The target is a HEPN AbiU2-like domain-containing protein from Acinetobacter.

Target sequence: MQLTLEQRSNYMHAYLNNTLLCVYAYYTKLQDFAENFGQRSYEDGVLQKTLINTQLDHIYLRLANLADRDERVCSFPQLKEAVLETITDIELRNKIEESAQNLYSNHLEKLNKDVRNQYVAHIGHEFEGVWSLFKGDKYDLPQILTEVLDYYDLLTQKKNTFPTKFGSHNLEFDMRAKLFS

Starting binder sequence: KMKYKLFKKLEAIKILLFYFYDGIIFGSDDPDDFSIESLKKVFDFVKHIFPDFSEELEKVYDKIVDKIKKQ

Predicted starting complex, target first:
Amino acid sequence: MQLTLEQRSNYMHAYLNNTLLCVYAYYTKLQDFAENFGQRSYEDGVLQKTLINTQLDHIYLRLANLADRDERVCSFPQLKEAVLETITDIELRNKIEESAQNLYSNHLEKLNKDVRNQYVAHIGHEFEGVWSLFKGDKYDLPQILTEVLDYYDLLTQKKNTFPTKFGSHNLEFDMRAKLFS
Amino acid sequence: KMKYKLFKKLEAIKILLFYFYDGIIFGSDDPDDFSIESLKKVFDFVKHIFPDFSEELEKVYDKIVDKIKKQ
Repeated sequence: MQLTLEQRSNYMHAYLNNTLLCVYAYYTKLQDFAENFGQRSYEDGVLQKTLINTQLDHIYLRLANLADRDERVCSFPQLKEAVLETITDIELRNKIEESAQNLYSNHLEKLNKDVRNQYVAHIGHEFEGVWSLFKGDKYDLPQILTEVLDYYDLLTQKKNTFPTKFGSHNLEFDMRAKLFS
Repeated sequence: KMKYKLFKKLEAIKILLFYFYDGIIFGSDDPDDFSIESLKKVFDFVKHIFPDFSEELEKVYDKIVDKIKKQ
């Protein structure tokens, strides 16, 4: 399937918008979880912990998919190639390539590998106690999101906003602003 | 950027709270897996990783200890 640059950009925008919504829901839930600790029963706390971990795992999966090289998926490699076909400015092309390399090498390659190996890592960490607590927190999620959005801004040559939608409803706030302002 | 610090604080607090709930589950299988001593070690480690949030982490730690003692 051959997608246009505009189609690829629009798919990526929607994907990032939904990812930001997932992140917002996660931190909103985590804040509620922390604030209500004193009143929460053990059983409810265990169930809520499980749900929060599921939310986080989903966020990591969505971020890992950004590095997917499969031409059939909405990913940064495919968008980058389409953008580069339209650019002759060597300085901009070099900036895009350098930014992509930094994003992948610093964050997305490691995350993609860890997501792929999650089954094995979960088994090992179940037997190691304290250190399993830090597996999900070894990624600086707010920093990764910032770099992901800045890269998308670079590829599209604008400061993107992500207006919130729920089906046919538009909410009056930008999810990026909700998370980072 | 201002919410970045809030999110990092929530991640630090999450580690302590999740250890509490995991410790209850796994501690029953191994008497050395969870104790007030092991909680203190995790707390000290989390403070080391997140030094900017030491006061908030101490408040959470005290709440966890209080909840353990009331069981």

All structures and binding outcomes here are computational predictions, not experimental measurements.

The first round substitutes Phe18→Arg, Tyr21→Met and Gln71→Glu in the binder, and the modelled interface deteriorates sharply. In the starting design, Phe18 and Tyr21 of the first helix both rest against target Phe33, with Phe18 also reaching Ile52 and Tyr21 reaching Phe37 and Val46. The terminal Gln71 has no consistent partner. The variant cannot be placed reliably, perhaps because this largely nonpolar surface loses both rings and receives a charge.

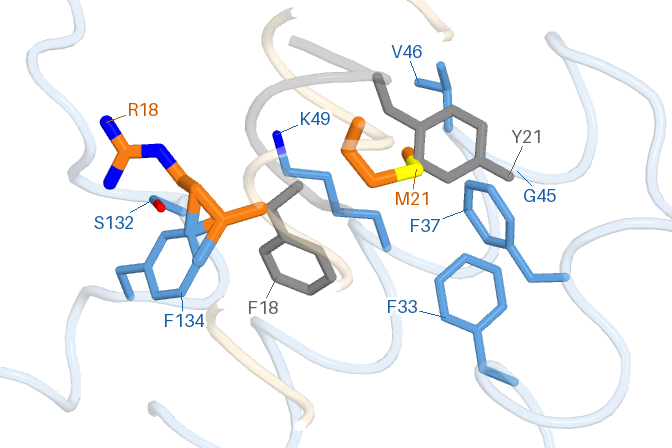
Binder Tyr21→Met and Phe18→Arg near target Phe33, Phe37 and Lys49, with old side chains gray, new ones orange and target residues blue. Here and below, any dashes link polar atoms that lie close in one sampled model; the text follows the consensus of the predictions, so the two can differ.

Phe20→Leu with Gln71→His, again on the starting design, is predicted to impair binding. Leucine retains the first helix's contact with target Phe37, and both new side chains touch target Tyr42. These added contacts do not explain the decline.

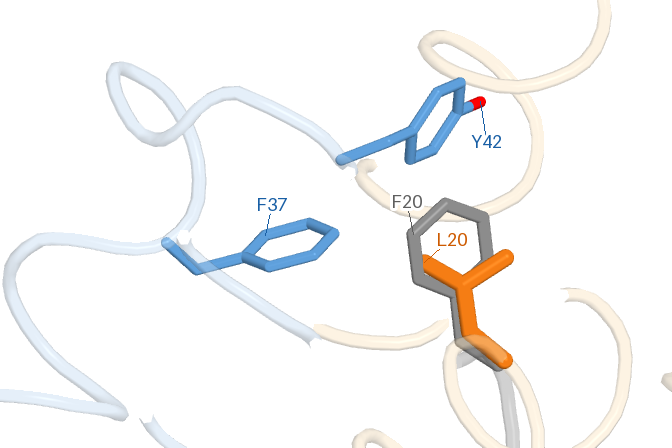
Binder Phe20→Leu beside target Phe37 and Tyr42.

Next, Phe7→Ile, Lys14→Leu and Phe20→Tyr give a much poorer predicted binder. The smaller Ile7 no longer reaches target Leu179. Leu14 adds contact with target Phe33 but cannot make the lysine's hydrogen bond to target Tyr26, while Tyr20 extends to target Tyr42. Binder Lys3 also loses its packing against target Lys178 and Leu179. The lost packing and hydrogen bond may outweigh the gains.

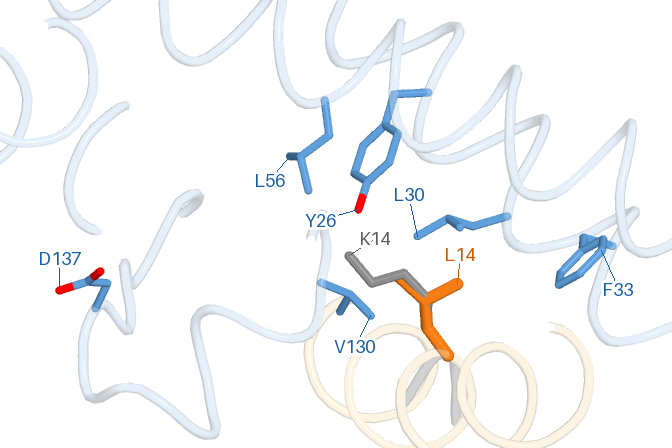
Binder Lys14→Leu near target Tyr26, Leu30 and Phe33.

With Lys3→Pro, Tyr4→Lys and Leu17→Gln, predicted binding is essentially unchanged, and the starting design stays. Proline, which has no backbone NH, gives up the hydrogen bond to target Lys178 and only grazes Leu179. Lys4 trades a hydrogen bond to target Asp140 for one to Gln143. Gln17 still lies against target Phe33 and Phe37, and bonds to the backbone of Ala34. Losses and gains may roughly cancel.

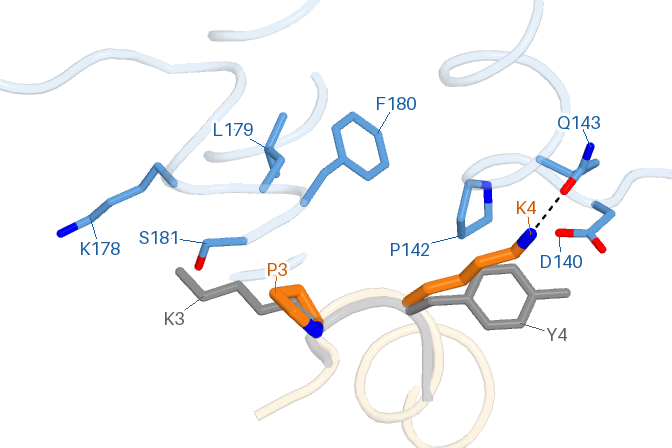
Binder Tyr4→Lys and Lys3→Pro near target Asp140, Gln143, Lys178 and Leu179.

Ile13→Leu, Tyr19→Leu and Phe20→Trp, all in the first helix, are predicted to impair binding severely. The original residues respectively brush target Ala34, touch Val130 and lie against Phe37. Tryptophan might be too bulky here, but no dependable binding arrangement emerges, so the cause remains open.

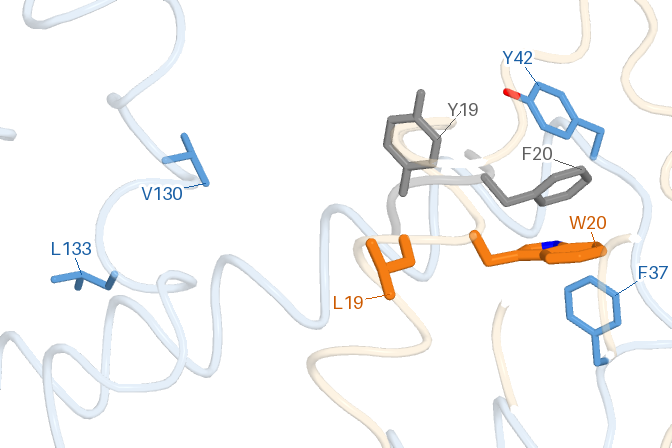
Binder Phe20→Trp and Tyr19→Leu near target Phe37, Tyr42 and Val130.

The variant carrying Leu17→Met and Phe18→Met is predicted to bind more weakly than the starting design. Met17 keeps the leucine's target partners, Phe33, Ala34 and Phe37. Met18 holds target Phe33, Lys49 and Ile52 but loses Asn53, and binder Ile15 and Tyr19 lose contact with target Phe134 and Val130. A flexible chain may fill this site less well than a flat ring.

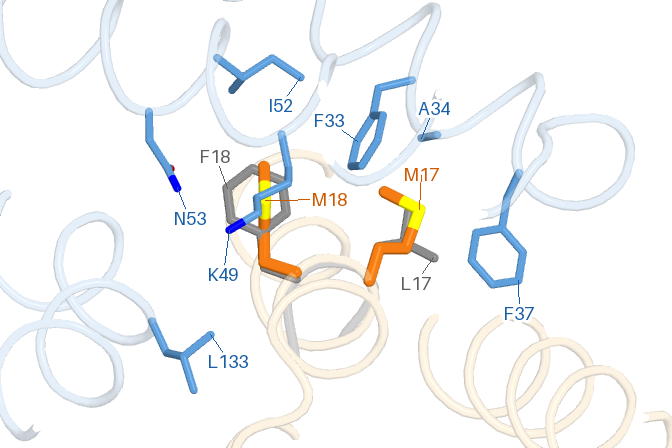
Binder Phe18→Met and Leu17→Met near target Phe33, Phe37, Ile52 and Asn53.

Under Lys3→Asn, Glu11→Val and Phe18→Arg, the modelled interface deteriorates greatly. Asn3 makes no lasting contact. Val11 touches target Asp137 but cannot reproduce the glutamate's hydrogen bonds to target Tyr26 and Tyr27. Arg18 leaves target Phe33 and Ile52 and bonds to the backbone of Leu133. Both Arg18 variants fare badly, consistent with a need for nonpolar packing here, although each carries other substitutions.

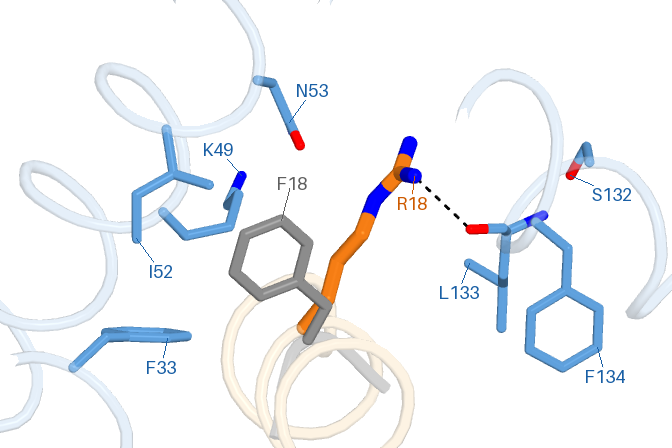
Binder Phe18→Arg near target Phe33, Ile52 and Leu133.

Ile24→Val and Gln71→Phe make little difference to predicted binding and are not retained. In the loop after the first helix, valine touches target Tyr42 as isoleucine does, suggesting that the extra carbon matters little. Phe71, like the glutamine, finds no regular partner.

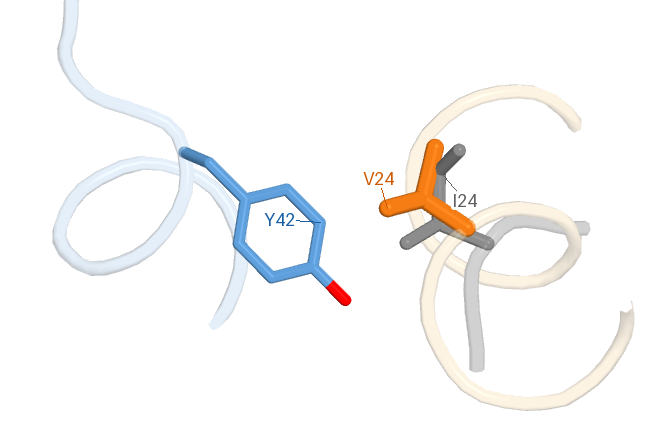
Binder Ile24→Val beside target Tyr42.

The pairing of Lys3→Gly with Ile25→Gln is predicted to improve binding, and becomes the best design so far. Both lie in loops. Gly3 replaces the lysine's packing and its bond to target Lys178 with a hydrogen bond between its own backbone and that of target Leu179. Binder Met2 now settles against target Tyr24, Tyr27 and Thr28, perhaps helped by glycine's flexibility. Position 25 exchanges packing on target Val46 for a backbone hydrogen bond to Tyr42. Either substitution could account for the gain.

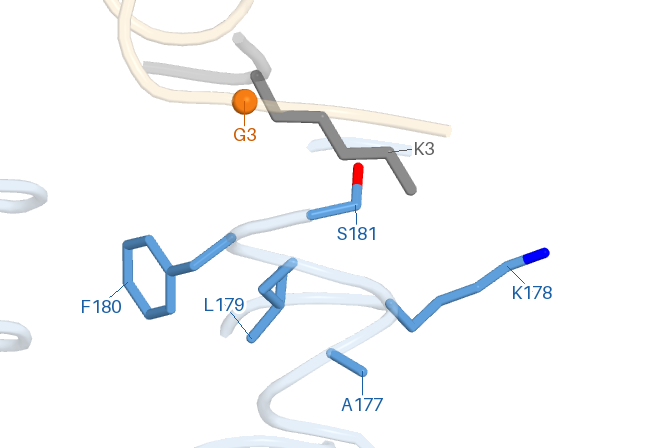
Binder Lys3→Gly beside target Lys178, Leu179 and Phe180.

Adding Lys1→Gly and Phe7→Met yields a better predicted binder, and both are carried forward. Position 1 makes only glancing contact before and after. Met7 occupies the same nonpolar site as the phenylalanine, among target Tyr27, Pro142, Leu179 and Phe180. Binder Lys8 gains packing against target Asp140 and Pro142, and Glu11 against target Tyr26. Methionine may let the helix seat more closely, or removing a positive charge near target Lys178 may help.

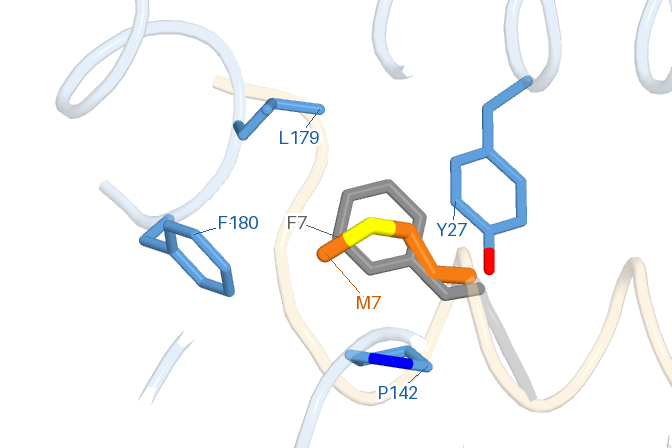
Binder Phe7→Met among target Tyr27, Pro142, Leu179 and Phe180.

When Tyr21→Trp and Ile64→Ser are applied to this design, it is predicted to bind far more weakly. Trp21 gains target Ser41 and Tyr42 but loses Val46. Ser64, in the third helix, still touches target Phe37 but offers much less nonpolar surface. The larger ring may fit awkwardly, or serine may weaken the packing around Phe37.

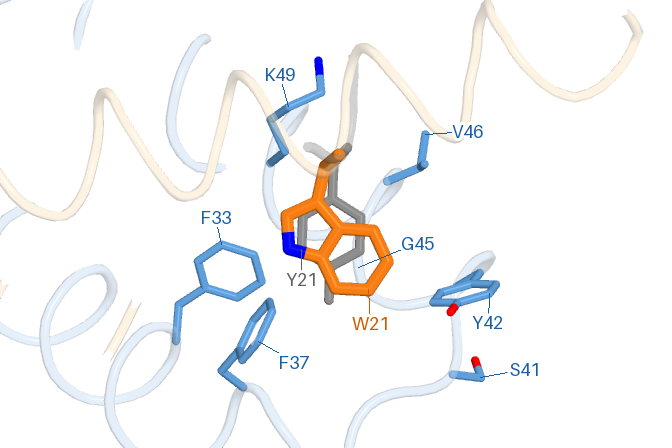
Binder Tyr21→Trp among target Phe33, Phe37, Tyr42 and Val46.

Leu17→Met and Ile49→Lys leave the modelled interface about as good as that of the best design so far, which stands. Met17 again preserves the leucine's contacts. Binder Lys49, in the second helix, touches target Asp137 as the isoleucine does, without forming a salt bridge. This tolerance hints that Phe18→Met was the costlier part of the earlier methionine pair, though neither was tried alone.

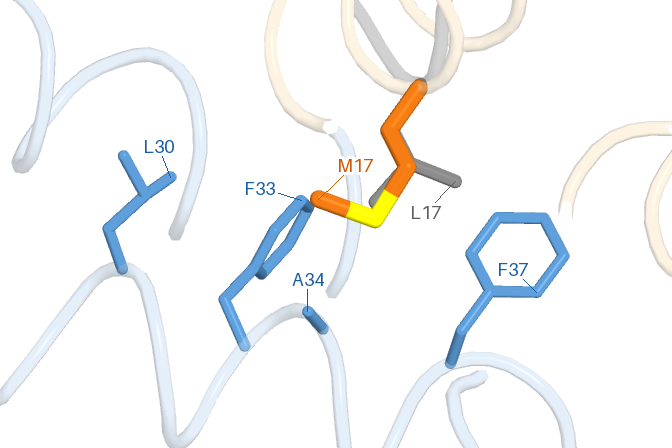
Binder Leu17→Met against target Phe33, Ala34 and Phe37.

Predicted binding also holds level with Tyr4→Lys, Ser38→Glu and Lys63→Gln, which are set aside. Lys4 once more shifts a hydrogen bond from target Asp140 to Gln143, and keeps Pro142. Position 38 has no stable target contact in either form. Gln63 lies against target Phe37 as the lysine does, so that contact seems not to require a charge.

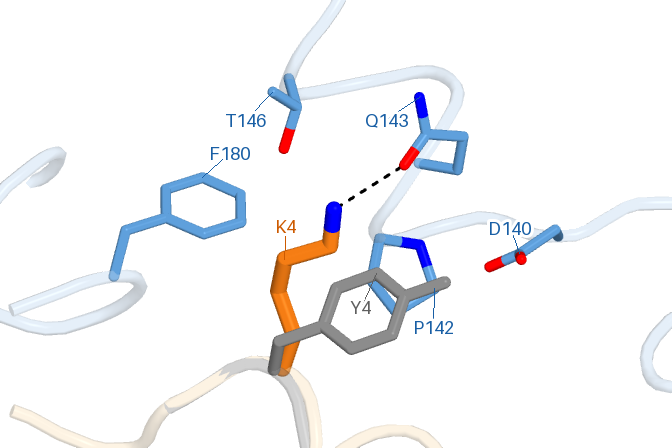
Binder Tyr4→Lys near target Asp140, Pro142 and Gln143.

The combination of Leu10→Met and Gln71→Arg is neither a better nor a poorer predicted binder, and is not kept. Met10, similarly nonpolar, maintains contact with target Leu30 and Gln31 but loses Tyr27. Arg71 touches target Tyr42, as Gln71 already does in the best design so far.

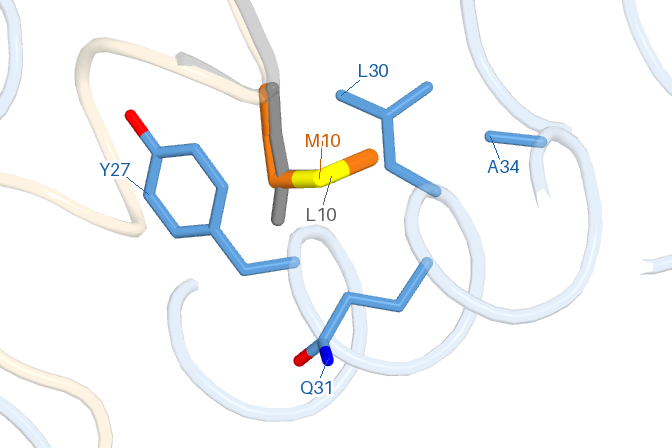
Binder Leu10→Met near target Tyr27, Leu30 and Gln31.

With Met2→Phe, Lys14→Arg and Phe34→Glu, the modelled interface improves, and all three are retained. Phe2 keeps the methionine's contacts with target Tyr24, Tyr27 and Leu179 and its backbone bond to Lys178, and adds Thr28 and Gln31. Arg14 preserves the hydrogen bond to target Tyr26, while binder position 34 has no persistent target contact. Binder Tyr21 and Gly23 gain backbone hydrogen bonds to target Tyr42, although residues 24 and 25 lose contacts. A broader ring beside the target's tyrosines is a plausible benefit, but its effect is not isolated.

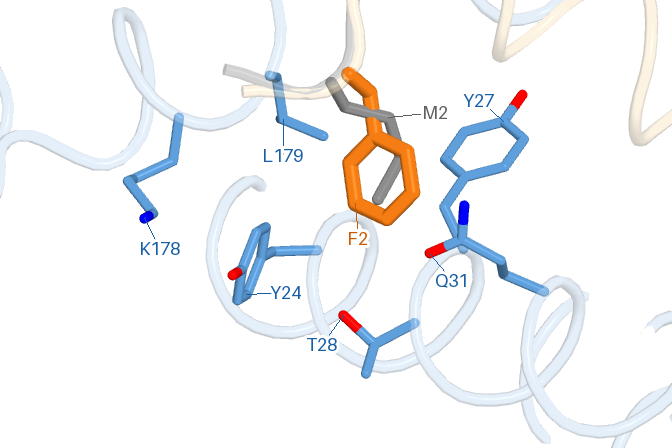
Binder Met2→Phe among target Tyr24, Tyr27, Thr28, Gln31 and Leu179.

This design is the best overall. It carries Lys1→Gly, Met2→Phe, Lys3→Gly, Phe7→Met, Lys14→Arg, Ile25→Gln and Phe34→Glu, has a confidently modelled interface, and is predicted to bind much more tightly than the starting design.

Final binder sequence: GFGYKLMKKLEAIRILLFYFYDGIQFGSDDPDDESIESLKKVFDFVKHIFPDFSEELEKVYDKIVDKIKKQ

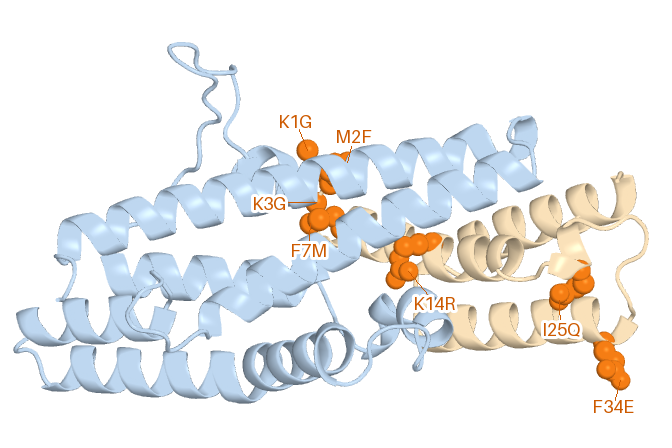
The final complex, with the target pale blue, the binder pale orange and side chains differing from the start as orange spheres.

For this target, the predictions favor a binder whose first helix and flanking loops carry most of the interface. At the N-terminal end, they favor an aromatic residue at position 2 against target Tyr24 and Tyr27, glycine at 3 pairing with the backbone of target Leu179, and methionine at 7 by target Pro142 and Phe180. Along the helix, the favored designs keep Lys8 in a salt bridge with target Asp140, Glu11 bonded to target Tyr26 and Tyr27, and lysine or arginine at 14 donating to Tyr26. Further on, they retain Phe18, Phe20 and Tyr21 around target Phe33 and Phe37, supported by Ile64, with Asp22 paired to target Lys49. Binder positions 4, 10, 17, 24 and 63 appear more tolerant.

Since substitutions were always combined, the cautions are provisional. The predictions disfavor replacing the rings at binder positions 18, 20 and 21, even with larger ones, shrinking Ile64 to serine, and putting nonpolar side chains at 11 or 14, where they forfeit hydrogen bonds to the target's tyrosines.